User: How does a binder cover a mostly helical surface where aromatic and aliphatic side chains lie among charges of both signs? The target is a bacterial polymerase nucleotidyl transferase domain-containing protein, and the binder is a nanobody.

Target sequence: MDKKEILEAISRQKLYLHEKYHVKNIGVFGSVARDEQTENSDVDVLVEFESPIGFFEFVRMEDFLSGILRKKVDLVSRKALKSAMKDDVLKETIYV

Starting nanobody: QVQLVESGGGLVQSGDSLRLSCTASGRDSEPIVAGWYRQAPGKRRELVADIFGETDKSYADSVKGRFTISRDNTKDTVYLQMNSLKPEDTAVYYCNALYQKDLDWYWGKGTQVTVSS

Computed backbone of the complex, before any changes:
């Protein structure tokens, strides 16, 4: 999958993600966002929730996204961005 | 093209049970996710239950312990067993499913469930 296909695949799931997982915003960052991905690259996904979800729900969402993309997804909550990387991640994130 | 058809809706009394069925036609593969939603008059559509893969089931708090989702891949059918029905369960019930083939959601037309007191 290229960047456009990844973004479209996630976009088609937005209603489900909102209704089941309370997703407010979701996007892609990292190598996919920069068009630098390889066949074996993980897909870095940034998510923001309207309300808190539990740890098991977060893992299920990551597994769901990995399943639809047929790639390993590294799911990151915006709230958990506490490092010096926060500004760079937010600037490069492509929201669906 | 996948088409989903619901059946099993109707008018019942409080405390009764109903079993909804959602049968897929035109299928090339098993769905990644299948689920049941409901919409009462004047309310938003809400997720009632879904099943991810074969065994990962999830339920709305309002139906936990009363409703059970299941799937039978030999019949391409997803079920919602609804026990101890209440008037507040009155709604149009819709099934949907996500297929790997096109990463798209398919919806049934819905089936009316009416629970009288």

Advisor: It has to shield the greasy groups from water while leaving nearby charges solvated or paired. Every structure and outcome here is a computational prediction, with no measurement behind it.

Initially, binder Val33 and Leu98 rest against target Phe64, and binder Trp105 against target Tyr16. Binder Asp50 and Asp56 pair with target Lys20 and Arg60, respectively. Numbering runs sequentially along each chain, without an antibody scheme. Each nanobody mutant is compared with the parent, the best design so far.

User: What does p.Phe52Leu/p.Gln100Arg/p.Lys101Ser/p.Asp102Thr do?

Advisor: It ranks better, so all four edits enter the parent. In CDR2, Leu52 keeps target Phe64 and trades Asp63 for Arg60. In CDR3, Arg100 gains a hydrogen bond to the target's Gly67 backbone, despite lying near the like charge of Arg70. Binder position 101 still has no steady contact, and Thr102 retains a backbone bond to target Arg12, which now forms a salt bridge with binder Asp104. No single edit can take the credit.

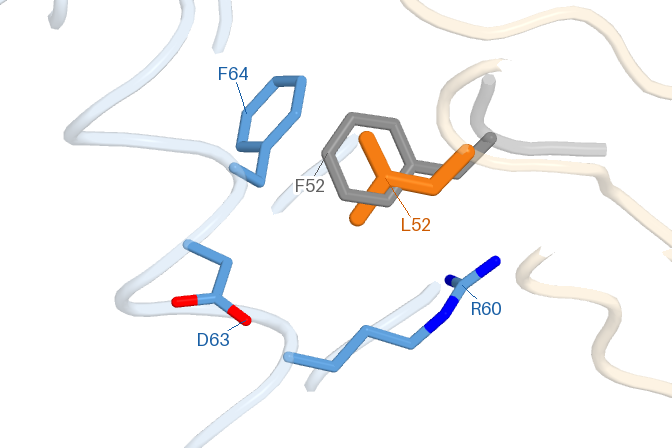
The p.Phe52Leu edit, with the old side chain gray, the new one orange, and target Arg60, Asp63 and Phe64 blue. Here and below, any dashes link polar atoms that lie close in one sampled model; the text follows the consensus of the predictions, so the two can differ.

User: And p.Leu52Phe/p.Lys57Ile/p.Ser58Phe/p.Arg100Leu?

Advisor: This mutant ranks worse. In CDR2, Phe58 lies against target Lys20 but cannot supply serine's hydrogen bond, while Phe52 and Ile57 lose touch with target Arg60. Leu100 exchanges the bond to target Gly67 for packing against Ile68. New contacts appear elsewhere, but apparently do not repay the lost polar ones.

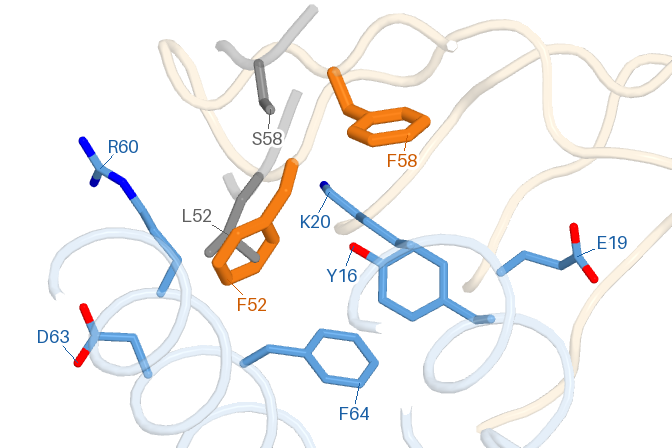
The p.Leu52Phe/p.Ser58Phe edits, with target residues including Lys20, Arg60 and Phe64.

User: How does p.Ile32Leu/p.Asp50Glu/p.Asp56Ile/p.Leu98Gly fare?

Advisor: It ranks far worse, with no reliable placement on the target. In the parent, CDR1's Ile32 touches target Ile68, both CDR2 aspartates pair with target Arg60, and Leu98 covers target Gln13 and Phe64. Removing a charge at 56 and a side chain at 98 could undermine both pairing and packing.

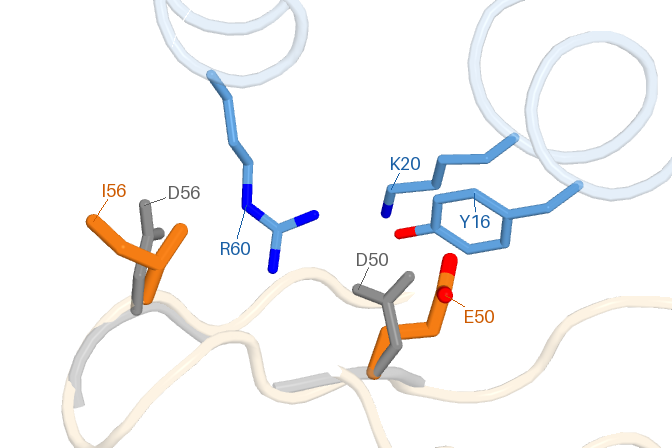
The p.Asp50Glu/p.Asp56Ile edits laid onto the parent's pose, beside target Tyr16, Lys20 and Arg60.

User: What about p.Thr102Asp/p.Asp104Glu?

Advisor: The ranking is essentially unchanged, and the parent stays. Binder position 102 bonds to target Arg12 through backbone, which may explain its tolerance, and Glu104 preserves the salt bridge to that arginine. The backbone bond between binder Leu103 and target Gln13 disappears without evident net cost.

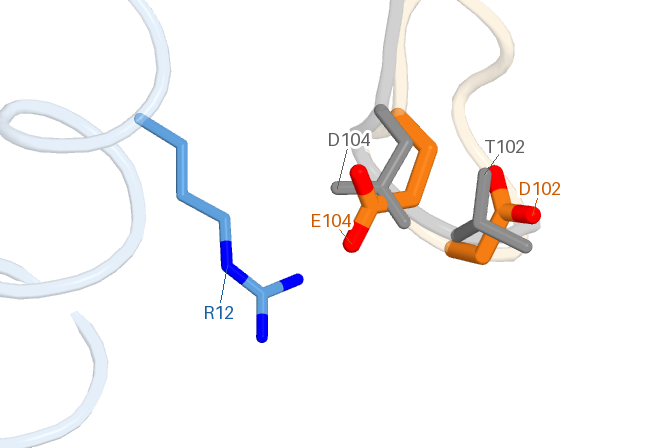
The p.Thr102Asp/p.Asp104Glu edits beside target Arg12.

User: What happens with p.Ser58Lys/p.Leu103Phe?

Advisor: The mutant ranks far worse. Lys58 swaps the hydrogen bond to target Lys20 for a salt bridge with target Glu57, and Phe103 adds packing against target Arg12 and Ile68. However, binder Arg45, Leu47 and Asp50 lose their respective links to target Glu19, Lys20 and Tyr16. Local gains seem to come at the expense of the wider interface.

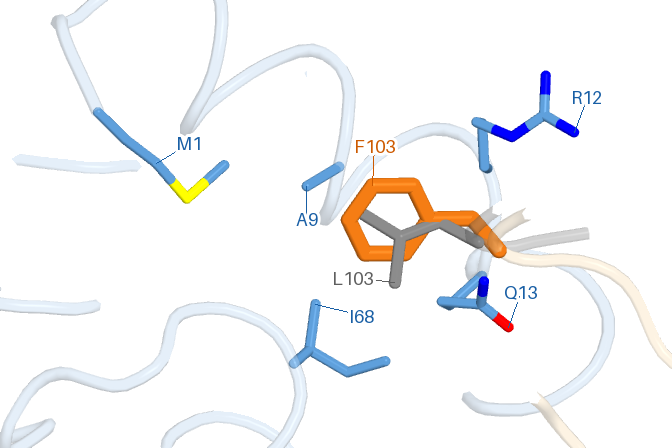
The p.Leu103Phe edit, with target residues including Ala9, Arg12 and Ile68.

User: And p.Val33Leu/p.Leu52Ala/p.Ser58Glu/p.Arg100Glu?

Advisor: It ranks far worse, and its docking is uncertain. The parent's Val33 and Leu52 both touch target Phe64, so enlarging one and shrinking the other may spoil that fit. Glu58 and Glu100 look complementary to target Lys20 and Arg70, but opposite charges do not rescue this combination.

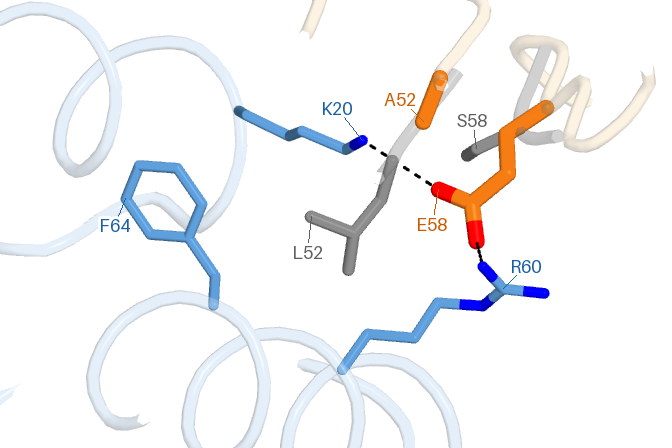
The p.Leu52Ala/p.Ser58Glu edits with target Lys20, Arg60 and Phe64.

User: Where does p.Leu52Asp/p.Ser58Asp/p.Arg100Glu/p.Trp105Val rank?

Advisor: Far worse, without a dependable pose. In the parent's CDR3, Trp105 hydrogen-bonds to target Gln13 and leans on Tyr16. Valine has neither the donor nor the broad ring, and Asp52 would put a charge beside target Phe64. Either could contribute.

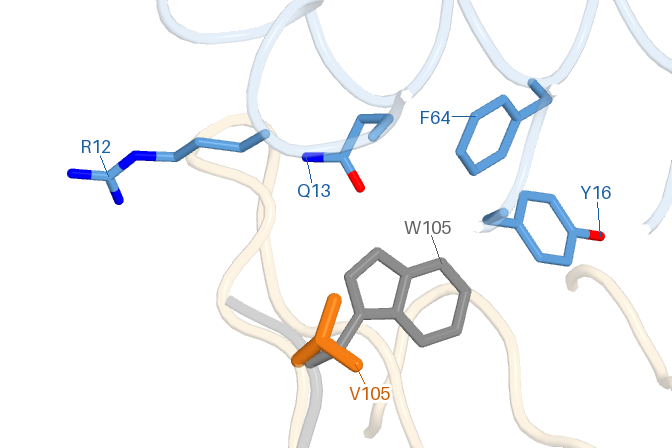
The p.Trp105Val edit laid onto the parent's pose, near target Arg12, Gln13, Tyr16 and Phe64.

User: What about p.Ser58Phe/p.Leu98Phe/p.Arg100Ile/p.Asp104Glu?

Advisor: This ranks far worse too, and no convincing complex emerges. The side chains that bonded to target Lys20 and Gly67 become nonpolar, and Phe98 may fit poorly where leucine met target Gln13 and Phe64. Glu104 is less suspect, being tolerated in an earlier mutant.

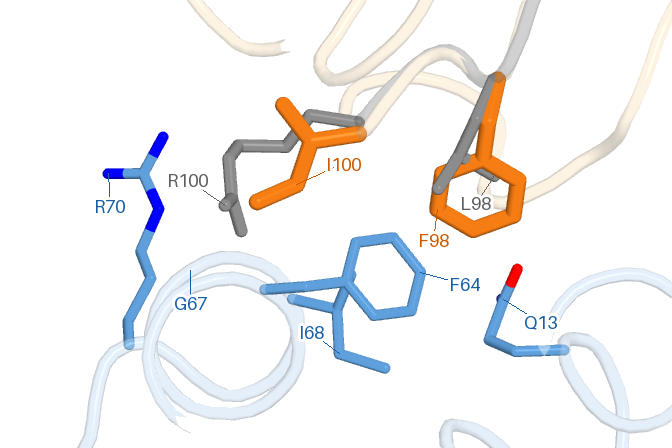
The p.Leu98Phe/p.Arg100Ile edits laid onto the parent's pose, with target Gln13, Phe64, Gly67, Ile68 and Arg70.

User: How about p.Asp50Ala/p.Leu98Arg?

Advisor: The pair ranks far worse and cannot be placed with confidence. Alanine removes a carboxylate that serves target Tyr16, Lys20 and Arg60 at once. Arg98 would bring a charge into leucine's place against target Phe64, where shedding water is probably costly.

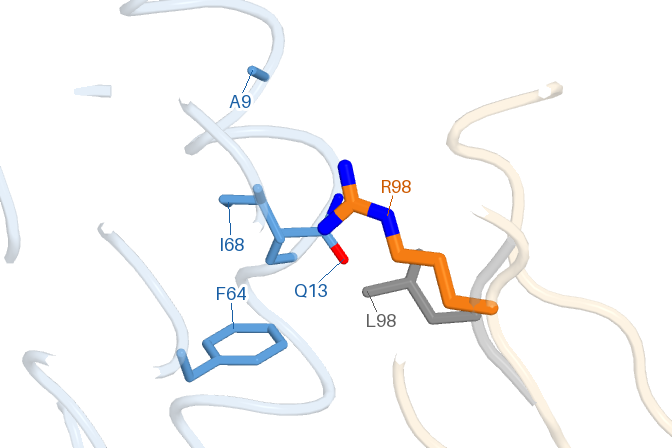
The p.Leu98Arg edit laid onto the parent's pose, among target Ala9, Gln13, Phe64 and Ile68.

User: What comes of p.Leu52Arg/p.Asp56Ala/p.Leu98Tyr/p.Arg100Leu?

Advisor: It ranks far worse. Arg52 gains a salt bridge to target Asp63, but target Arg60 loses its bridges to binder positions 50 and 56. Tyr98 meets target Ile68 instead of Phe64, and Leu100 only grazes the target around Gly67. The new ion pair appears a poor exchange for all this.

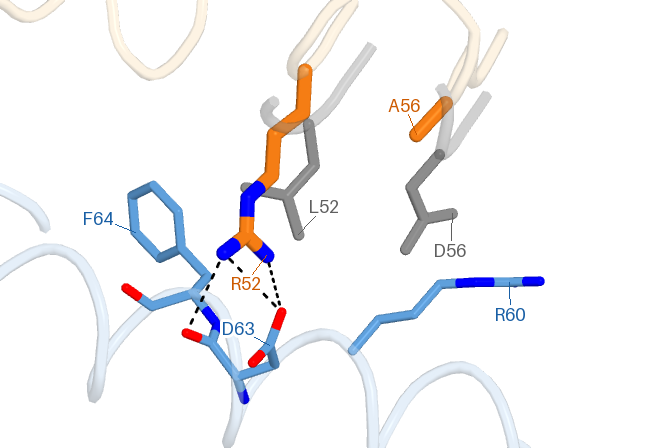
The p.Leu52Arg/p.Asp56Ala edits beside target Arg60, Asp63 and Phe64.

User: And p.Leu52Ile/p.Arg100Asn?

Advisor: This mutant ranks far worse. Ile52, branching nearer the backbone than leucine, keeps target Arg60 but loses Phe64. Asn100 hydrogen-bonds to target Arg70 in place of the Gly67 backbone. Relieving the like-charge contact is not enough, which suggests that shape at 52, reach at 100, or both matter more.

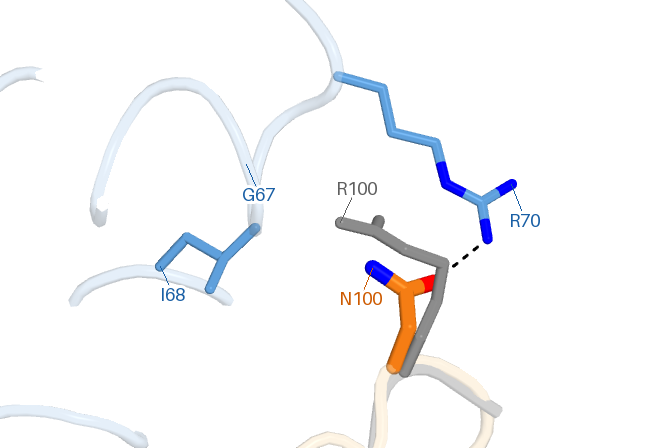
The p.Arg100Asn edit with target Gly67, Ile68 and Arg70.

User: How does p.Leu52Phe/p.Ser58Phe/p.Arg100Leu/p.Thr102Glu compare?

Advisor: It ranks far worse, with its position on the target unresolved. Three edits recur from an earlier mutant that lost hydrogen bonds to target Lys20 and Gly67. This one keeps binder Lys57 and adds Glu102, but there are no reliable contacts to explain the steeper fall.

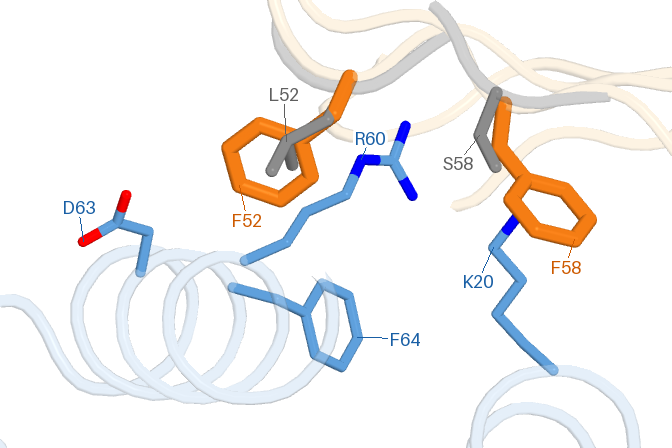
The p.Leu52Phe/p.Ser58Phe edits laid onto the parent's pose, near target Lys20, Arg60, Asp63 and Phe64.

User: What does p.Leu52Ala/p.Asp56Trp do?

Advisor: Together these edits rank far worse. Ala52 no longer reaches target Arg60 or Phe64. Trp56 lies against that arginine but lacks aspartate's salt bridge and loses the backbone hydrogen bond, so bulk seems unable to replace what is removed.

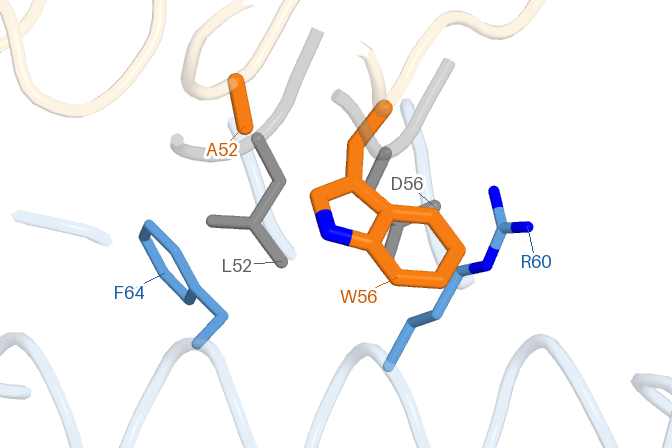
The p.Leu52Ala/p.Asp56Trp edits beside target Arg60 and Phe64.

User: And p.Val33Ile/p.Leu52Ser/p.Leu98Phe/p.Asp104Ser?

Advisor: It ranks far worse. Ile33 retains valine's contacts with target Tyr16 and Phe64, but neither new serine holds a steady contact, and the salt bridge to target Arg12 goes. Phe98 leaves target Phe64 for Ile68, as tyrosine does, suggesting that a ring cannot sit as leucine does. Binder Asp50 also loses bonds to target Tyr16 and Arg60.

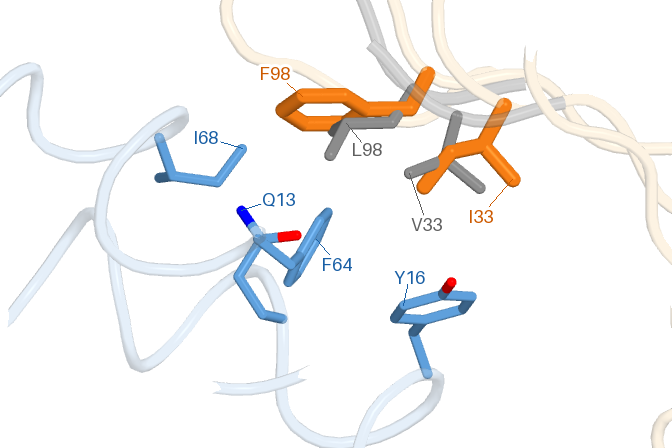
The p.Val33Ile/p.Leu98Phe edits among target Gln13, Tyr16, Phe64 and Ile68.

User: What about p.Lys57Arg/p.Ser58Gln/p.Arg100Phe/p.Leu103Gly?

Advisor: The mutant ranks far worse and yields no trustworthy pose. Gly103 removes the side chain that touched target Ala9 and may loosen CDR3. The Phe100 ring cannot donate arginine's hydrogen bond to target Gly67, and Gln58 may be too long to copy serine's bond to target Lys20.

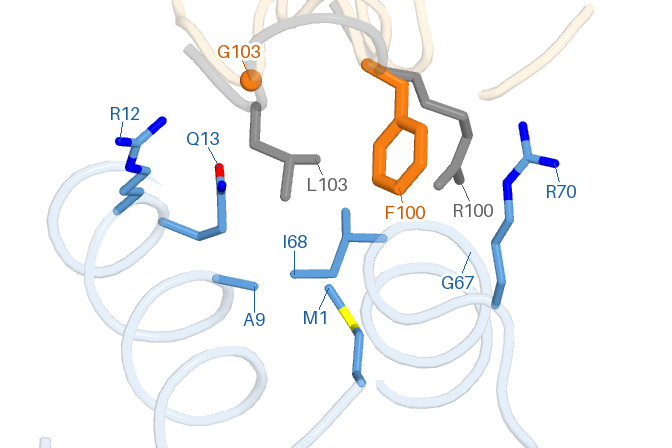
The p.Arg100Phe/p.Leu103Gly edits laid onto the parent's pose, with target residues including Ala9, Gly67 and Arg70.

User: Where does p.Ser58Gly/p.Thr102Ser rank?

Advisor: Far worse than the parent. Ser102 keeps the backbone bond to target Arg12, whereas Gly58 loses the hydrogen bond to target Lys20 and merely brushes it. The binder's framework Arg45 also parts from target Glu19. The missing hydroxyl at 58 is the likelier cause, though the edits are not separated.

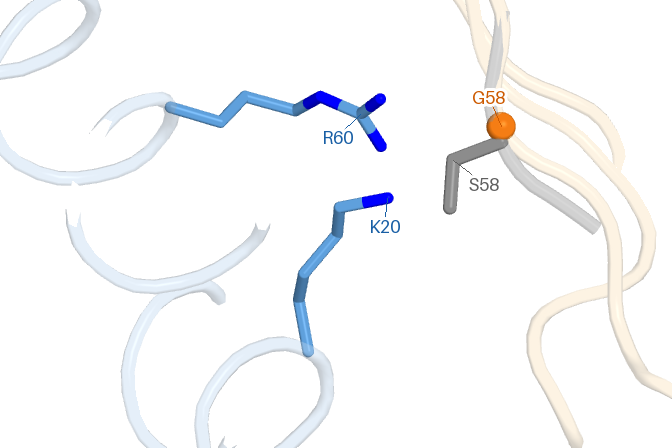
The p.Ser58Gly edit beside target Lys20 and Arg60.

User: What happens with p.Asp28Thr/p.Lys57Pro?

Advisor: It ranks better, and both edits pass into the parent. The contacts do not explain why: position 28 in CDR1 has no steady partner before or after, and Pro57, like lysine, only skims target Arg60. Proline might stiffen CDR2 between binder Asp56 and Ser58, but that is conjecture.

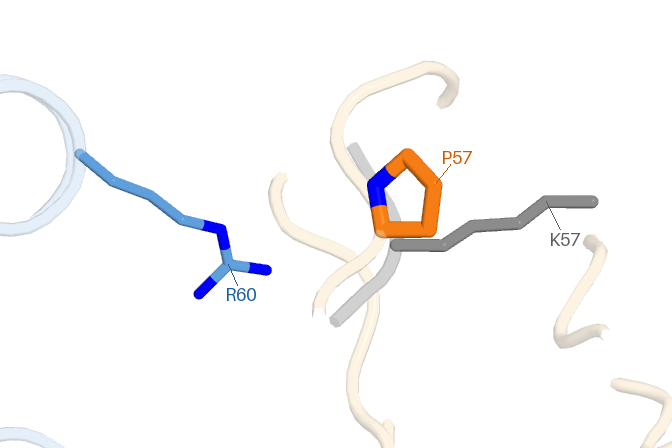
The p.Lys57Pro edit near target Arg60.

User: How does p.Leu52Phe/p.Pro57Ile/p.Leu98Phe/p.Asp104Glu fare?

Advisor: Against the new parent it ranks far worse, and the nanobody shifts. Where Leu52 touched target Arg60, Asp63 and Phe64, Phe52 meets only Arg60. Phe98 keeps target Phe64 but trades Gln13 for Ile68, while Ile57 and Glu104 have no steady partner. Binder Ile32 and Val33 both lose target Phe64, so the larger rings may be displacing their neighbours.

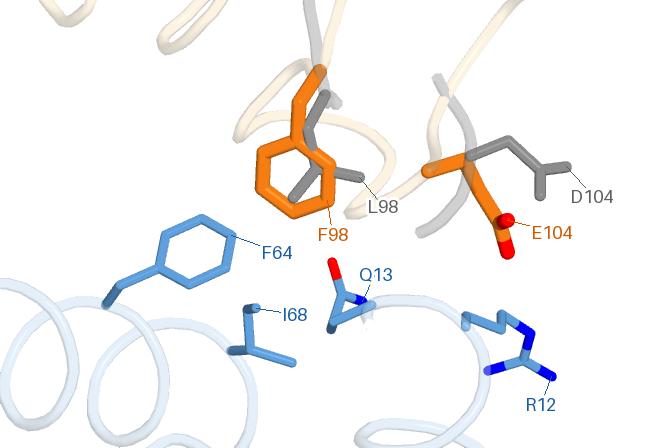
The p.Leu98Phe/p.Asp104Glu edits with target Arg12, Gln13, Phe64 and Ile68.

User: And p.Asp56Gln/p.Pro57Trp?

Advisor: This ranks far worse. Gln56 replaces a like-charge approach to target Asp63 with a hydrogen bond and keeps the backbone bond to target Arg60, but forfeits the salt bridge. Trp57 hardly meets that arginine. The lost charge, the lost proline or both may be responsible.

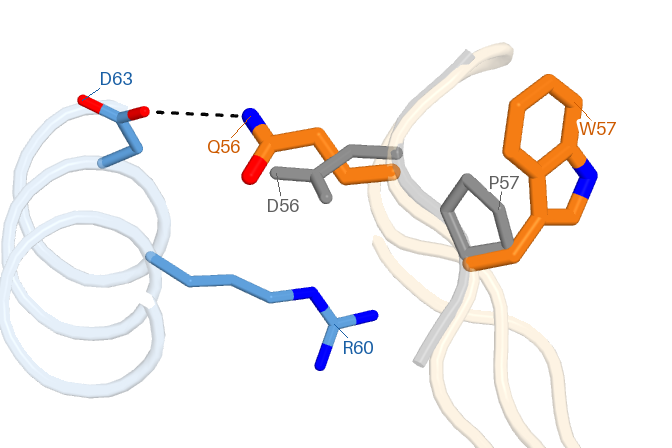
The p.Asp56Gln/p.Pro57Trp edits beside target Arg60 and Asp63.

User: Which design is best overall?

Advisor: The one carrying p.Asp28Thr/p.Phe52Leu/p.Lys57Pro/p.Gln100Arg/p.Lys101Ser/p.Asp102Thr. It ranks far better than the start, and its predicted interface is moderately confident.

Final nanobody: QVQLVESGGGLVQSGDSLRLSCTASGRTSEPIVAGWYRQAPGKRRELVADILGETDPSYADSVKGRFTISRDNTKDTVYLQMNSLKPEDTAVYYCNALYRSTLDWYWGKGTQVTVSS

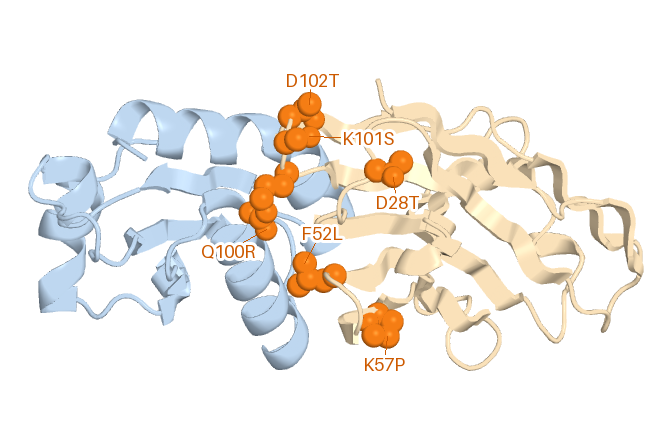
The whole final complex, with the target pale blue, the binder pale orange and side chains that differ from the start as orange spheres.

User: What does this target want from a binder?

Advisor: Every mutant combines edits, so preferences at single positions are inferences. The predictions favor medium-sized aliphatic side chains around target Phe64, supplied by binder Ile32, Val33, Leu52 and Leu98. Binder Leu103 extends that cover to target Ala9 and Ile68, and Trp105 offers a ring to target Tyr16 and a hydrogen bond to Gln13.

Around this core, they favor carboxylates facing the target's basic residues: binder Asp50 for Lys20 and Arg60, binder Asp56 for Arg60, and aspartate or glutamate at binder 104 for Arg12. They also favor a small hydroxyl at binder 58 for target Lys20, and arginine at binder 100 reaching the target's Gly67 backbone. Binder Thr28 and Pro57 are favored as a pair, for reasons that remain unclear.

The changes to avoid are those that recur in mutants ranking worse: rings, charges or very small residues at binder 52 and 98, loss of aspartate at 50 or 56, and replacement of Ser58 or Arg100. In these predictions, a new contact seldom makes up for disturbing the existing network around target Lys20, Arg60 and Phe64.